Side-chain substitutions in a nanobody designed against Arp2/3 complex subunit 3

The starting design was a 112-residue nanobody (VHH), modelled with its CDRs and part of its framework against helices and loops of actin-related protein 2/3 complex subunit 3 from Panagrolaimus. All structures were predicted, and the binding outcomes were computed from them rather than measured.

Target sequence: MIYDKKYHSSFNDTDYPSIAQMMSLPFKNFYDVKNTNKDIIDEALGFYQQAMDADTYLIHGDADRTLIYLFLFITECCKCCLYAKDALTAWERLRLLVDEKILPIPGDVGFPFNAYYGRPKNAREKYFLRSYLMQLEQECIERFFMIVYKNTDDPREDWLSFGKQTFLGHHFKLNA

Starting nanobody sequence: EVQLVESGGGLVQAGGSLRLSCVASGITLENSFLAWYRQPPGNERDWVATILFRNTRYADSVKGRFTVSRDNAKNTLYLQMNSLEPEDTATYYCWDKFSDIWGQGTLVTVSS

A model of the two together, with the target as the first chain:
């Protein structure tokens, strides 16, 4: 069964709250050396390369929507780092991506998977969702950088090459 | 061989200041993902601060009192500790995330 090999979040069966059918999952303090439990960011980074090979993705629950968001975001990270002259330039571009760019979230015109997500019900939900996703992105770029630039003189080109691609044929679109 | 060597610990009265140093050999700290941790007596290691290039992060318990910095010419990581409290008493370690190498630690004792 080909679809049995699709990677799905272990968190789909949990009780964490959702906004726009996207689960707001806790994520670990990356620097807490005692906490070895995997979180949603670890799942996304672990599944990423296989997810980019997939032709389709069947959503099994609200945590999978958080994974899909992260796969889109990791692809943007690869794009930011593609052709960067060195690790410092790559890191500065990642910082700009999370600090200065306003990526569309579910419900925004430029979010590519609105057909498969709900929408924030009101401005308070939109604020919380954007705030959560920004924090998620901040943690993600540190772990992403750790994987791709562990050897800063020899970055993982097998990851960076995904910057030339889209996830399931889609990418973020800005409203300007 | 990668080594990290902390220094600058000692006894200080509450309200005082100390500056810890971590000198690296076998790696170039400029491009490293670096952190300070501390281990209070009889407790586990707690995260204190992180620096990656120019970006710094701090645990809530030390924010505003501690400053992490790096001198690339000396290949040295620093922790400036101000307004010290007895709860800051611990062995302080530097850590390089990429190599997963820890220093041996330097003891800071803050008396009342």
């Amino acid at each position: 069964m080909i679809y049995d090999k699709k990677y799905h979040s272990s968190f789909n069966d949990t009780d964490y709250p959702s906004i726009a059918q996207m689960m707001s999952l806790p994520f670990k303090n990356f620097y807490d050396v005692k906490n070895t439990n995997k979180d949603i960011i670890d799942e996304a980074l672990g599944f990423y390369q296989q997810a980019m090979d997939a032709d389709t993705y069947l959503i099994h629950g609200d945590a999978d929507r958080t994974l899909i968001y992260l796969f889109l975001f990791i692809t943007e990270c690869c794009k930011c780092c593609l052709y960067a002259k060195d690790a410092l330039t790559a890191w500065e571009r990642l910082r700009l991506l999370v600090d200065e760019k306003i990526l569309p979230i579910p419900g925004d015109v430029g979010f590519p998977f609105n057909a498969y997500y709900g929408r924030p019900k009101n401005a308070r939900e939109k604020y919380f969702l954007r705030s959560y996703l920004m924090q998620l992105e901040q943690e993600c770029i540190e772990r992403f950088f750790m994987i791709v630039y562990k050897n800063t003189d020899d970055p993982r080109e097998d990851w960076l090459s995904f910057g030339k691609q889209t996830f399931l044929g889609h990418h973020f679109k800005l409203n300007a | 061989e990668v080594q990290l060597v902390e220094s600058g610990g000692g006894l200080v009265q509450a309200g005082g200041s100390l500056r810890l140093s971590c000198v690296a050999s076998g790696i170039t700290l400029e491009n490293s993902f670096l952190a300070w941790y501390r281990q209070p007596p009889g407790n586990e290691r707690d995260w204190v601060a992180t620096i990656l290039f120019r970006n710094t992060r701090y645990a809530d318990s030390v924010k505003g009192r501690f400053t992490v910095s790096r001198d690339n010419a000396k290949n040295t990581l620093y922790l400036q500790m101000n307004s010290l409290e007895p709860e800051d008493t611990a062995t302080y370690y530097c850590w390089d995330k990429f190599s997963d190498i820890w220093g041996q630690g330097t003891l800071v004792t803050v008396s009342s």

Residues are numbered sequentially along each chain, not by an antibody scheme. Target Tyr31, in a loop, lay among binder Phe33, Tyr37, Trp47, Thr50 and Arg57. In CDR2, binder Leu52 and Phe53 covered the helical residues Trp91 and Phe145 of the target, while Arg57 formed salt bridges with target Glu139 and Glu142. In CDR3, Lys97 and Phe98 both reached target Met146.

Round 1 tested S99N, at a CDR3 serine with no steady contact with the target. Predicted affinity was essentially unchanged, and the starting design was retained. The asparagine found no lasting partner either, which probably explains the indifference.

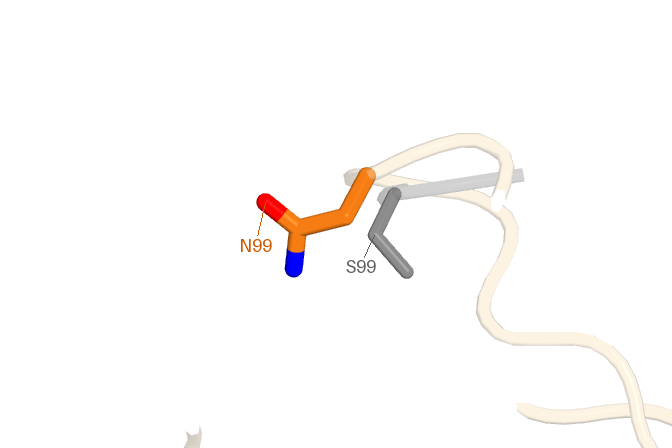
S99N is shown with the old side chain in gray and the new one in orange, with no target residue (blue in close-ups) near enough to be drawn. These views use one predicted model apiece and draw its polar contacts as dashes; some don't hold up in repeat predictions, and the text doesn't count them.

Round 2 introduced F33L in CDR1, where the phenylalanine rested against target Tyr31 and Glu142. The variant came out ahead in the prediction and became the best design so far. Leu33 touched target Tyr31 and Met146, binder Asn31 and Phe98 reached target Asn151, and Asn31 gained a hydrogen bond to target Asp153. These gains may have outweighed some packing lost by binder Arg57 and Phe98.

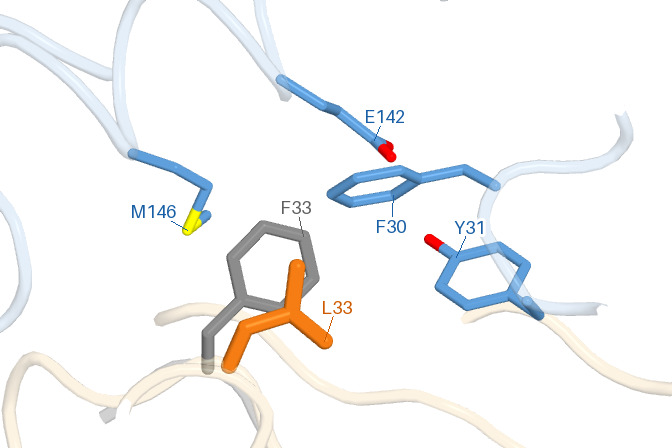
F33L is shown with target Phe30, Tyr31, Glu142 and Met146.

Round 3 combined the reversion L33F with R54I in CDR2. Leu33 had contacted target Tyr31 and Met146, whereas Arg54 only grazed target Glu92. The pair was strongly disfavored by the calculation, which gave no reliable binding pose. Since the variant differed from the starting design only by R54I, placing a hydrophobic side chain near the glutamate was the likelier problem.

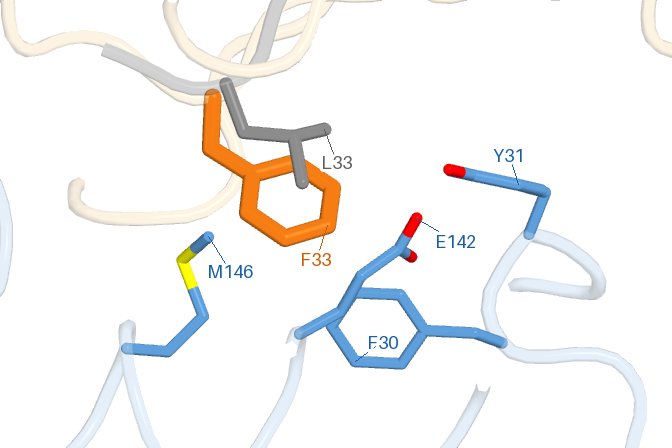
L33F is overlaid on the earlier design's pose, beside target Phe30, Tyr31, Glu142 and Met146.

In round 4, F53W enlarged the CDR2 ring that sat against target Ala87, Leu88, Trp91 and Phe145. Predicted affinity decreased sharply. The nanobody could not be placed with confidence, perhaps because the indole was too bulky for this hydrophobic patch.

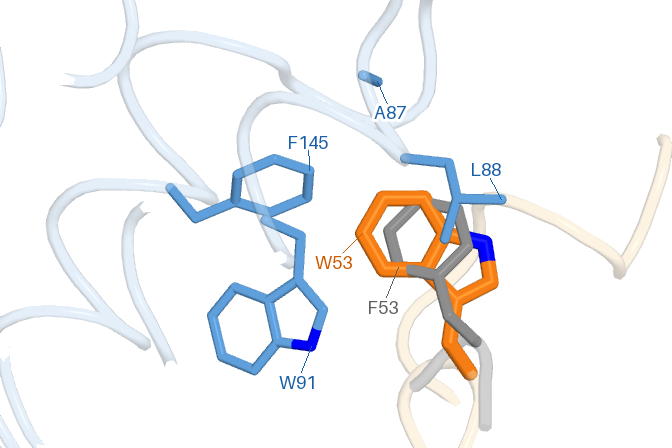
F53W is shown with target Ala87, Leu88, Trp91 and Phe145.

Round 5 made N55G, removing a CDR2 side chain that leaned on target Trp91. This variant was expected to be a much weaker binder. No dependable complex emerged; glycine may have both given up the contact and made the loop too flexible.

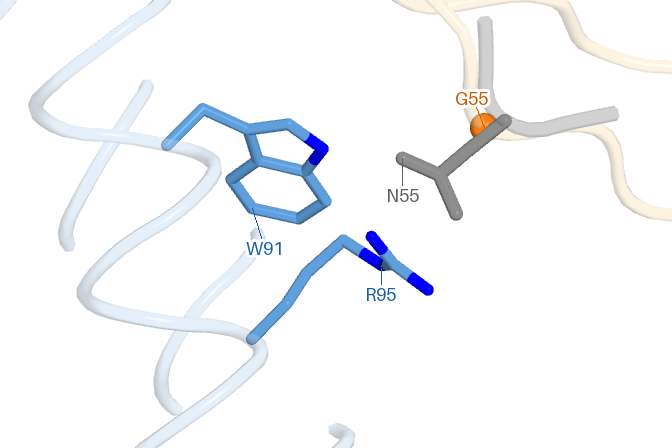
N55G is shown with target Trp91 and Arg95.

Round 6 paired F53M with R57G. Phe53 had occupied the patch around target Trp91, and Arg57 had touched target Tyr31 while forming a salt bridge with Glu142. Together the substitutions were predicted to impair binding severely, leaving the pose uncertain. Loss of the ring, the charge or both could have been responsible.

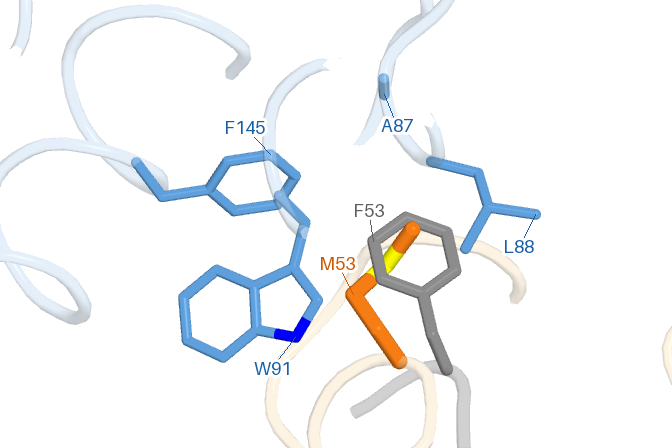
F53M is shown with target Ala87, Leu88, Trp91 and Phe145.

In round 7, K97M replaced a CDR3 lysine lying against target Phe30. The variant came out far behind in the prediction and had no well-defined pose. Methionine could in principle supply similar packing, so that contact alone does not explain the result.

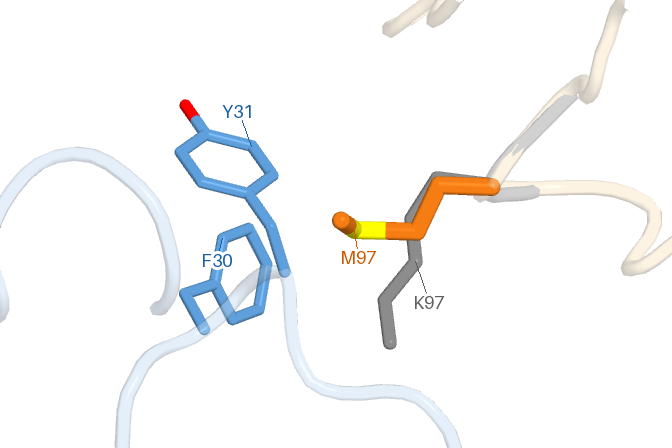
K97M is overlaid on the earlier design's pose, beside target Phe30 and Tyr31.

Round 8 tried N55V at the asparagine adjoining target Trp91. Predicted affinity decreased. Valine only brushed target Trp91 and Arg95, suggesting that its branched, nonpolar side chain fitted this site less well.

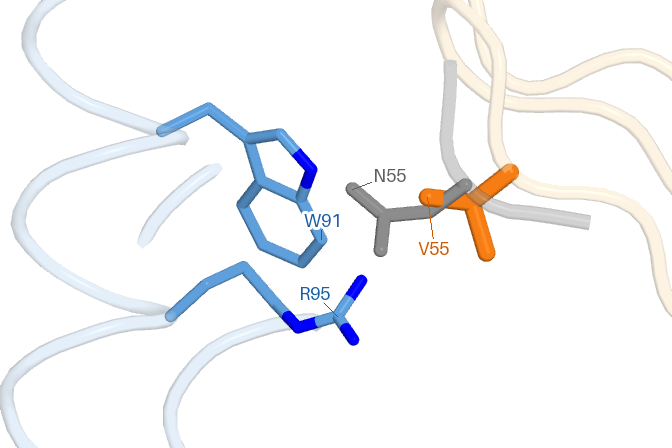
N55V is shown with target Trp91 and Arg95.

Round 9 introduced F53V, shortening the side chain that spanned target Ala87, Leu88, Trp91 and Phe145. The calculation strongly disfavored it and settled on no trustworthy arrangement. Valine, although hydrophobic, probably lacked the reach and flat face needed to cover the patch.

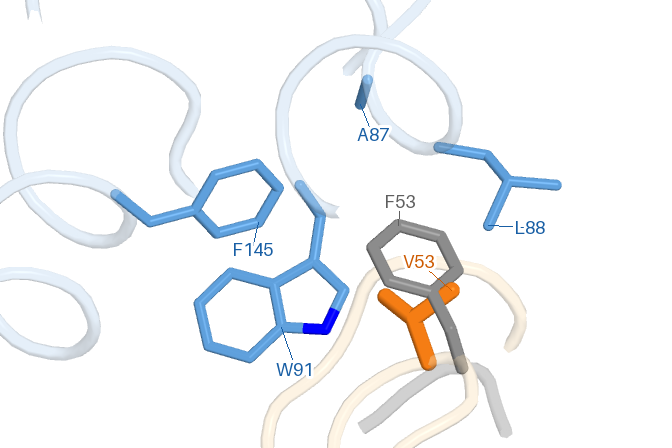
F53V is overlaid on the earlier design's pose, beside target Ala87, Leu88, Trp91 and Phe145.

Round 10 combined T50S and N55S in CDR2, where Thr50 touched target Tyr31 and Asn55 touched target Trp91. Predicted affinity increased greatly, and both substitutions joined Leu33 in the best design so far. Each serine kept its predecessor's contact and added a hydrogen bond to the same aromatic residue, while binder Ala35 now met target Tyr31. Small hydroxyl side chains may have allowed a closer approach, although neither substitution was tested alone.

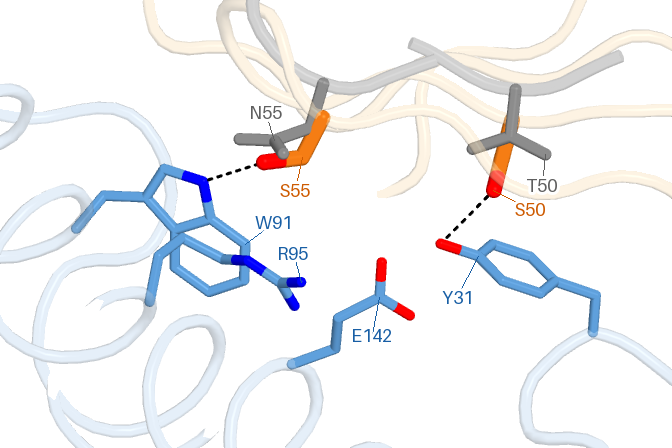
T50S and N55S are shown with target Tyr31, Trp91, Arg95 and Glu142.

Round 11 paired L52A with F53Y. Both original residues lay against target Trp91 and Phe145, and Phe53 also reached Ala87 and Leu88. The result was expected to be a far weaker binder, and its placement was unresolved. Alanine may have left a gap, or the tyrosine hydroxyl may have suited the nonpolar surface poorly.

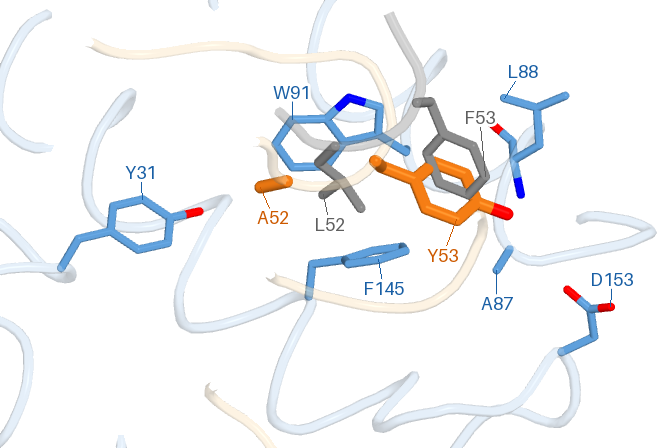
L52A and F53Y are shown with target residues including Ala87, Leu88, Trp91 and Phe145.

In round 12, A35P altered the CDR1 alanine next to target Tyr31. It was predicted to impair binding. Proline kept that contact, but target Asn151 exchanged binder Asn31 and Phe98 for Ser32 and the Leu33 backbone, and binder Trp95 met target Val33. Backbone strain from proline is a possible cause, as the contacts gave no clear one.

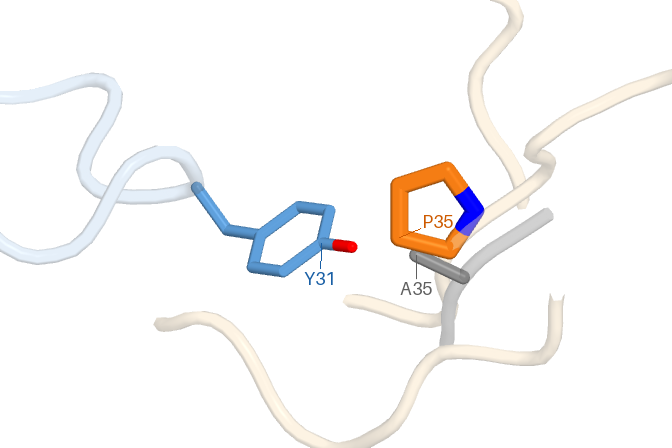
A35P is shown with target Tyr31.

Round 13 tested R54S at an arginine that, in the best design so far, formed a salt bridge with target Glu92. Predicted affinity fell steeply. Serine made no stable contact and the nanobody shifted, separating binder Asn31 from target Asn151 and Asp153, and binder Ala35 from target Tyr31. The charge pair therefore seemed to help hold the overall orientation, consistent with round 3.

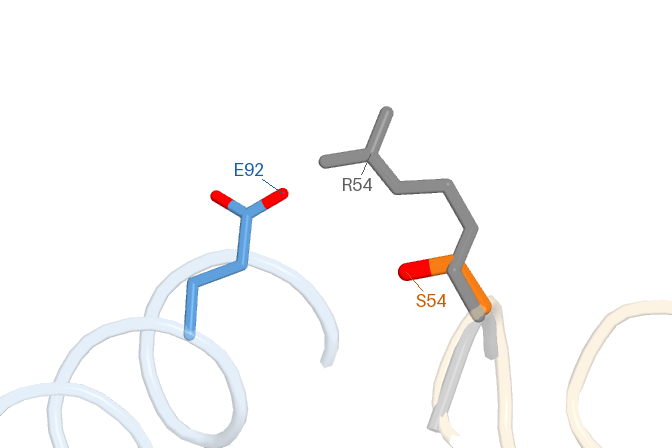
R54S is shown with target Glu92.

Round 14 introduced L33W, where the leucine now contacted target Phe30 and Tyr31. The calculation favored this variant, making it the best design so far. Tryptophan kept both contacts, extended to target Glu142, Phe145 and Met146, and formed a hydrogen bond with Tyr31. Bridging loop and helix, with a polar group that phenylalanine and leucine lack, apparently outweighed the contacts lost by binder Asn31 and Ala35.

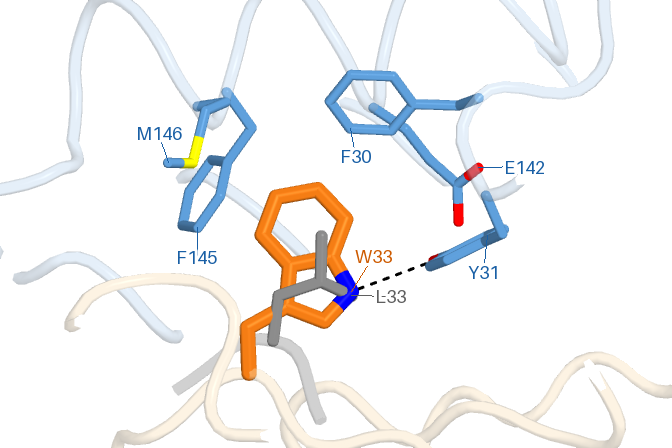
L33W is shown with target Phe30, Tyr31, Glu142, Phe145 and Met146.

Round 15 combined F53N with F98Y. Phe53 had covered the patch around target Trp91, and Phe98 in CDR3 had rested on target Met146, Lys150 and Thr152. The variant fell far behind in the prediction, without a credible pose. A polar amide on the hydrophobic patch is a plausible cause, but the added hydroxyl at position 98 may also have contributed.

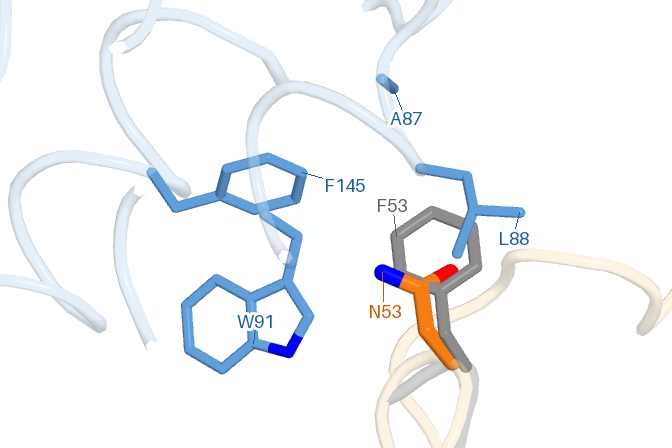
F53N is overlaid on the earlier design's pose, beside target Ala87, Leu88, Trp91 and Phe145.

Round 16 made K97F and F98W in CDR3, where Lys97 touched target Phe30 and Phe98 touched target Met146, Lys150 and Thr152. Binding was predicted to be much weaker. The pose moved, with Phe97 on target Met146 and Trp98 against target Phe145, Tyr149 and Lys150. The two larger side chains together may not have fitted the earlier orientation.

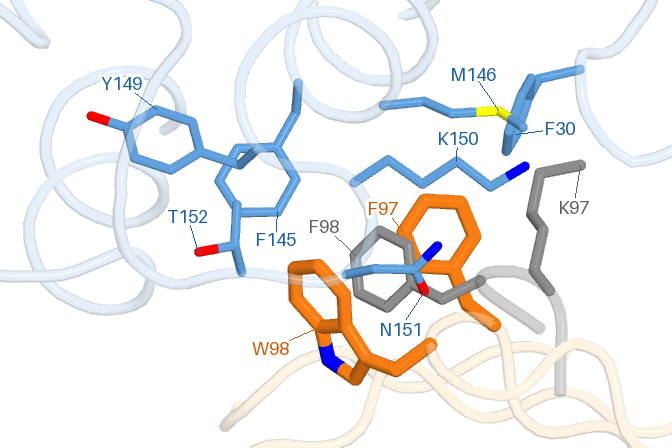
K97F and F98W are shown with target residues including Phe30, Phe145, Met146, Tyr149 and Lys150.

The best design overall was that of round 14, carrying F33W, T50S and N55S relative to the start. It was expected to be a much stronger binder than the starting design, and its interface was predicted with confidence.

Final nanobody sequence: EVQLVESGGGLVQAGGSLRLSCVASGITLENSWLAWYRQPPGNERDWVASILFRSTRYADSVKGRFTVSRDNAKNTLYLQMNSLEPEDTATYYCWDKFSDIWGQGTLVTVSS

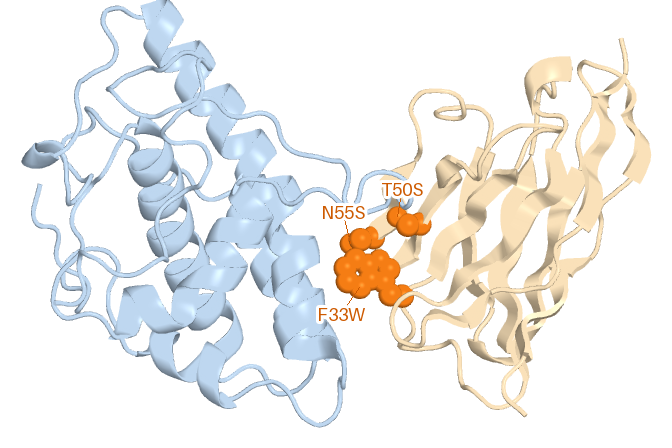
The final complex is shown with the target in pale blue, the binder in pale orange and the side chains that differ from the start as orange spheres.

Against this target, the predictions favored a binder that surrounds target Tyr31, using tryptophan at position 33 to link that loop to the neighboring helix, supported by framework Tyr37 and Trp47. They favored serines at binder positions 50 and 55, tested as a pair, for hydrogen bonds to target Tyr31 and Trp91. Binder Leu52 and Phe53 supplied hydrophobic cover for target Trp91 and Phe145, while Lys97 and Phe98 met target Phe30 and the surface around Met146. Complementary charges completed the interface, with binder Arg54 facing target Glu92, binder Arg57 facing target Glu139 and Glu142, and binder Asp46 facing target Lys34. The predictions argued against every variant that replaced binder Phe53, and against removing the positive charge at 54 or 97, glycine or valine at 55, proline at 35, and enlarging 97 and 98 together.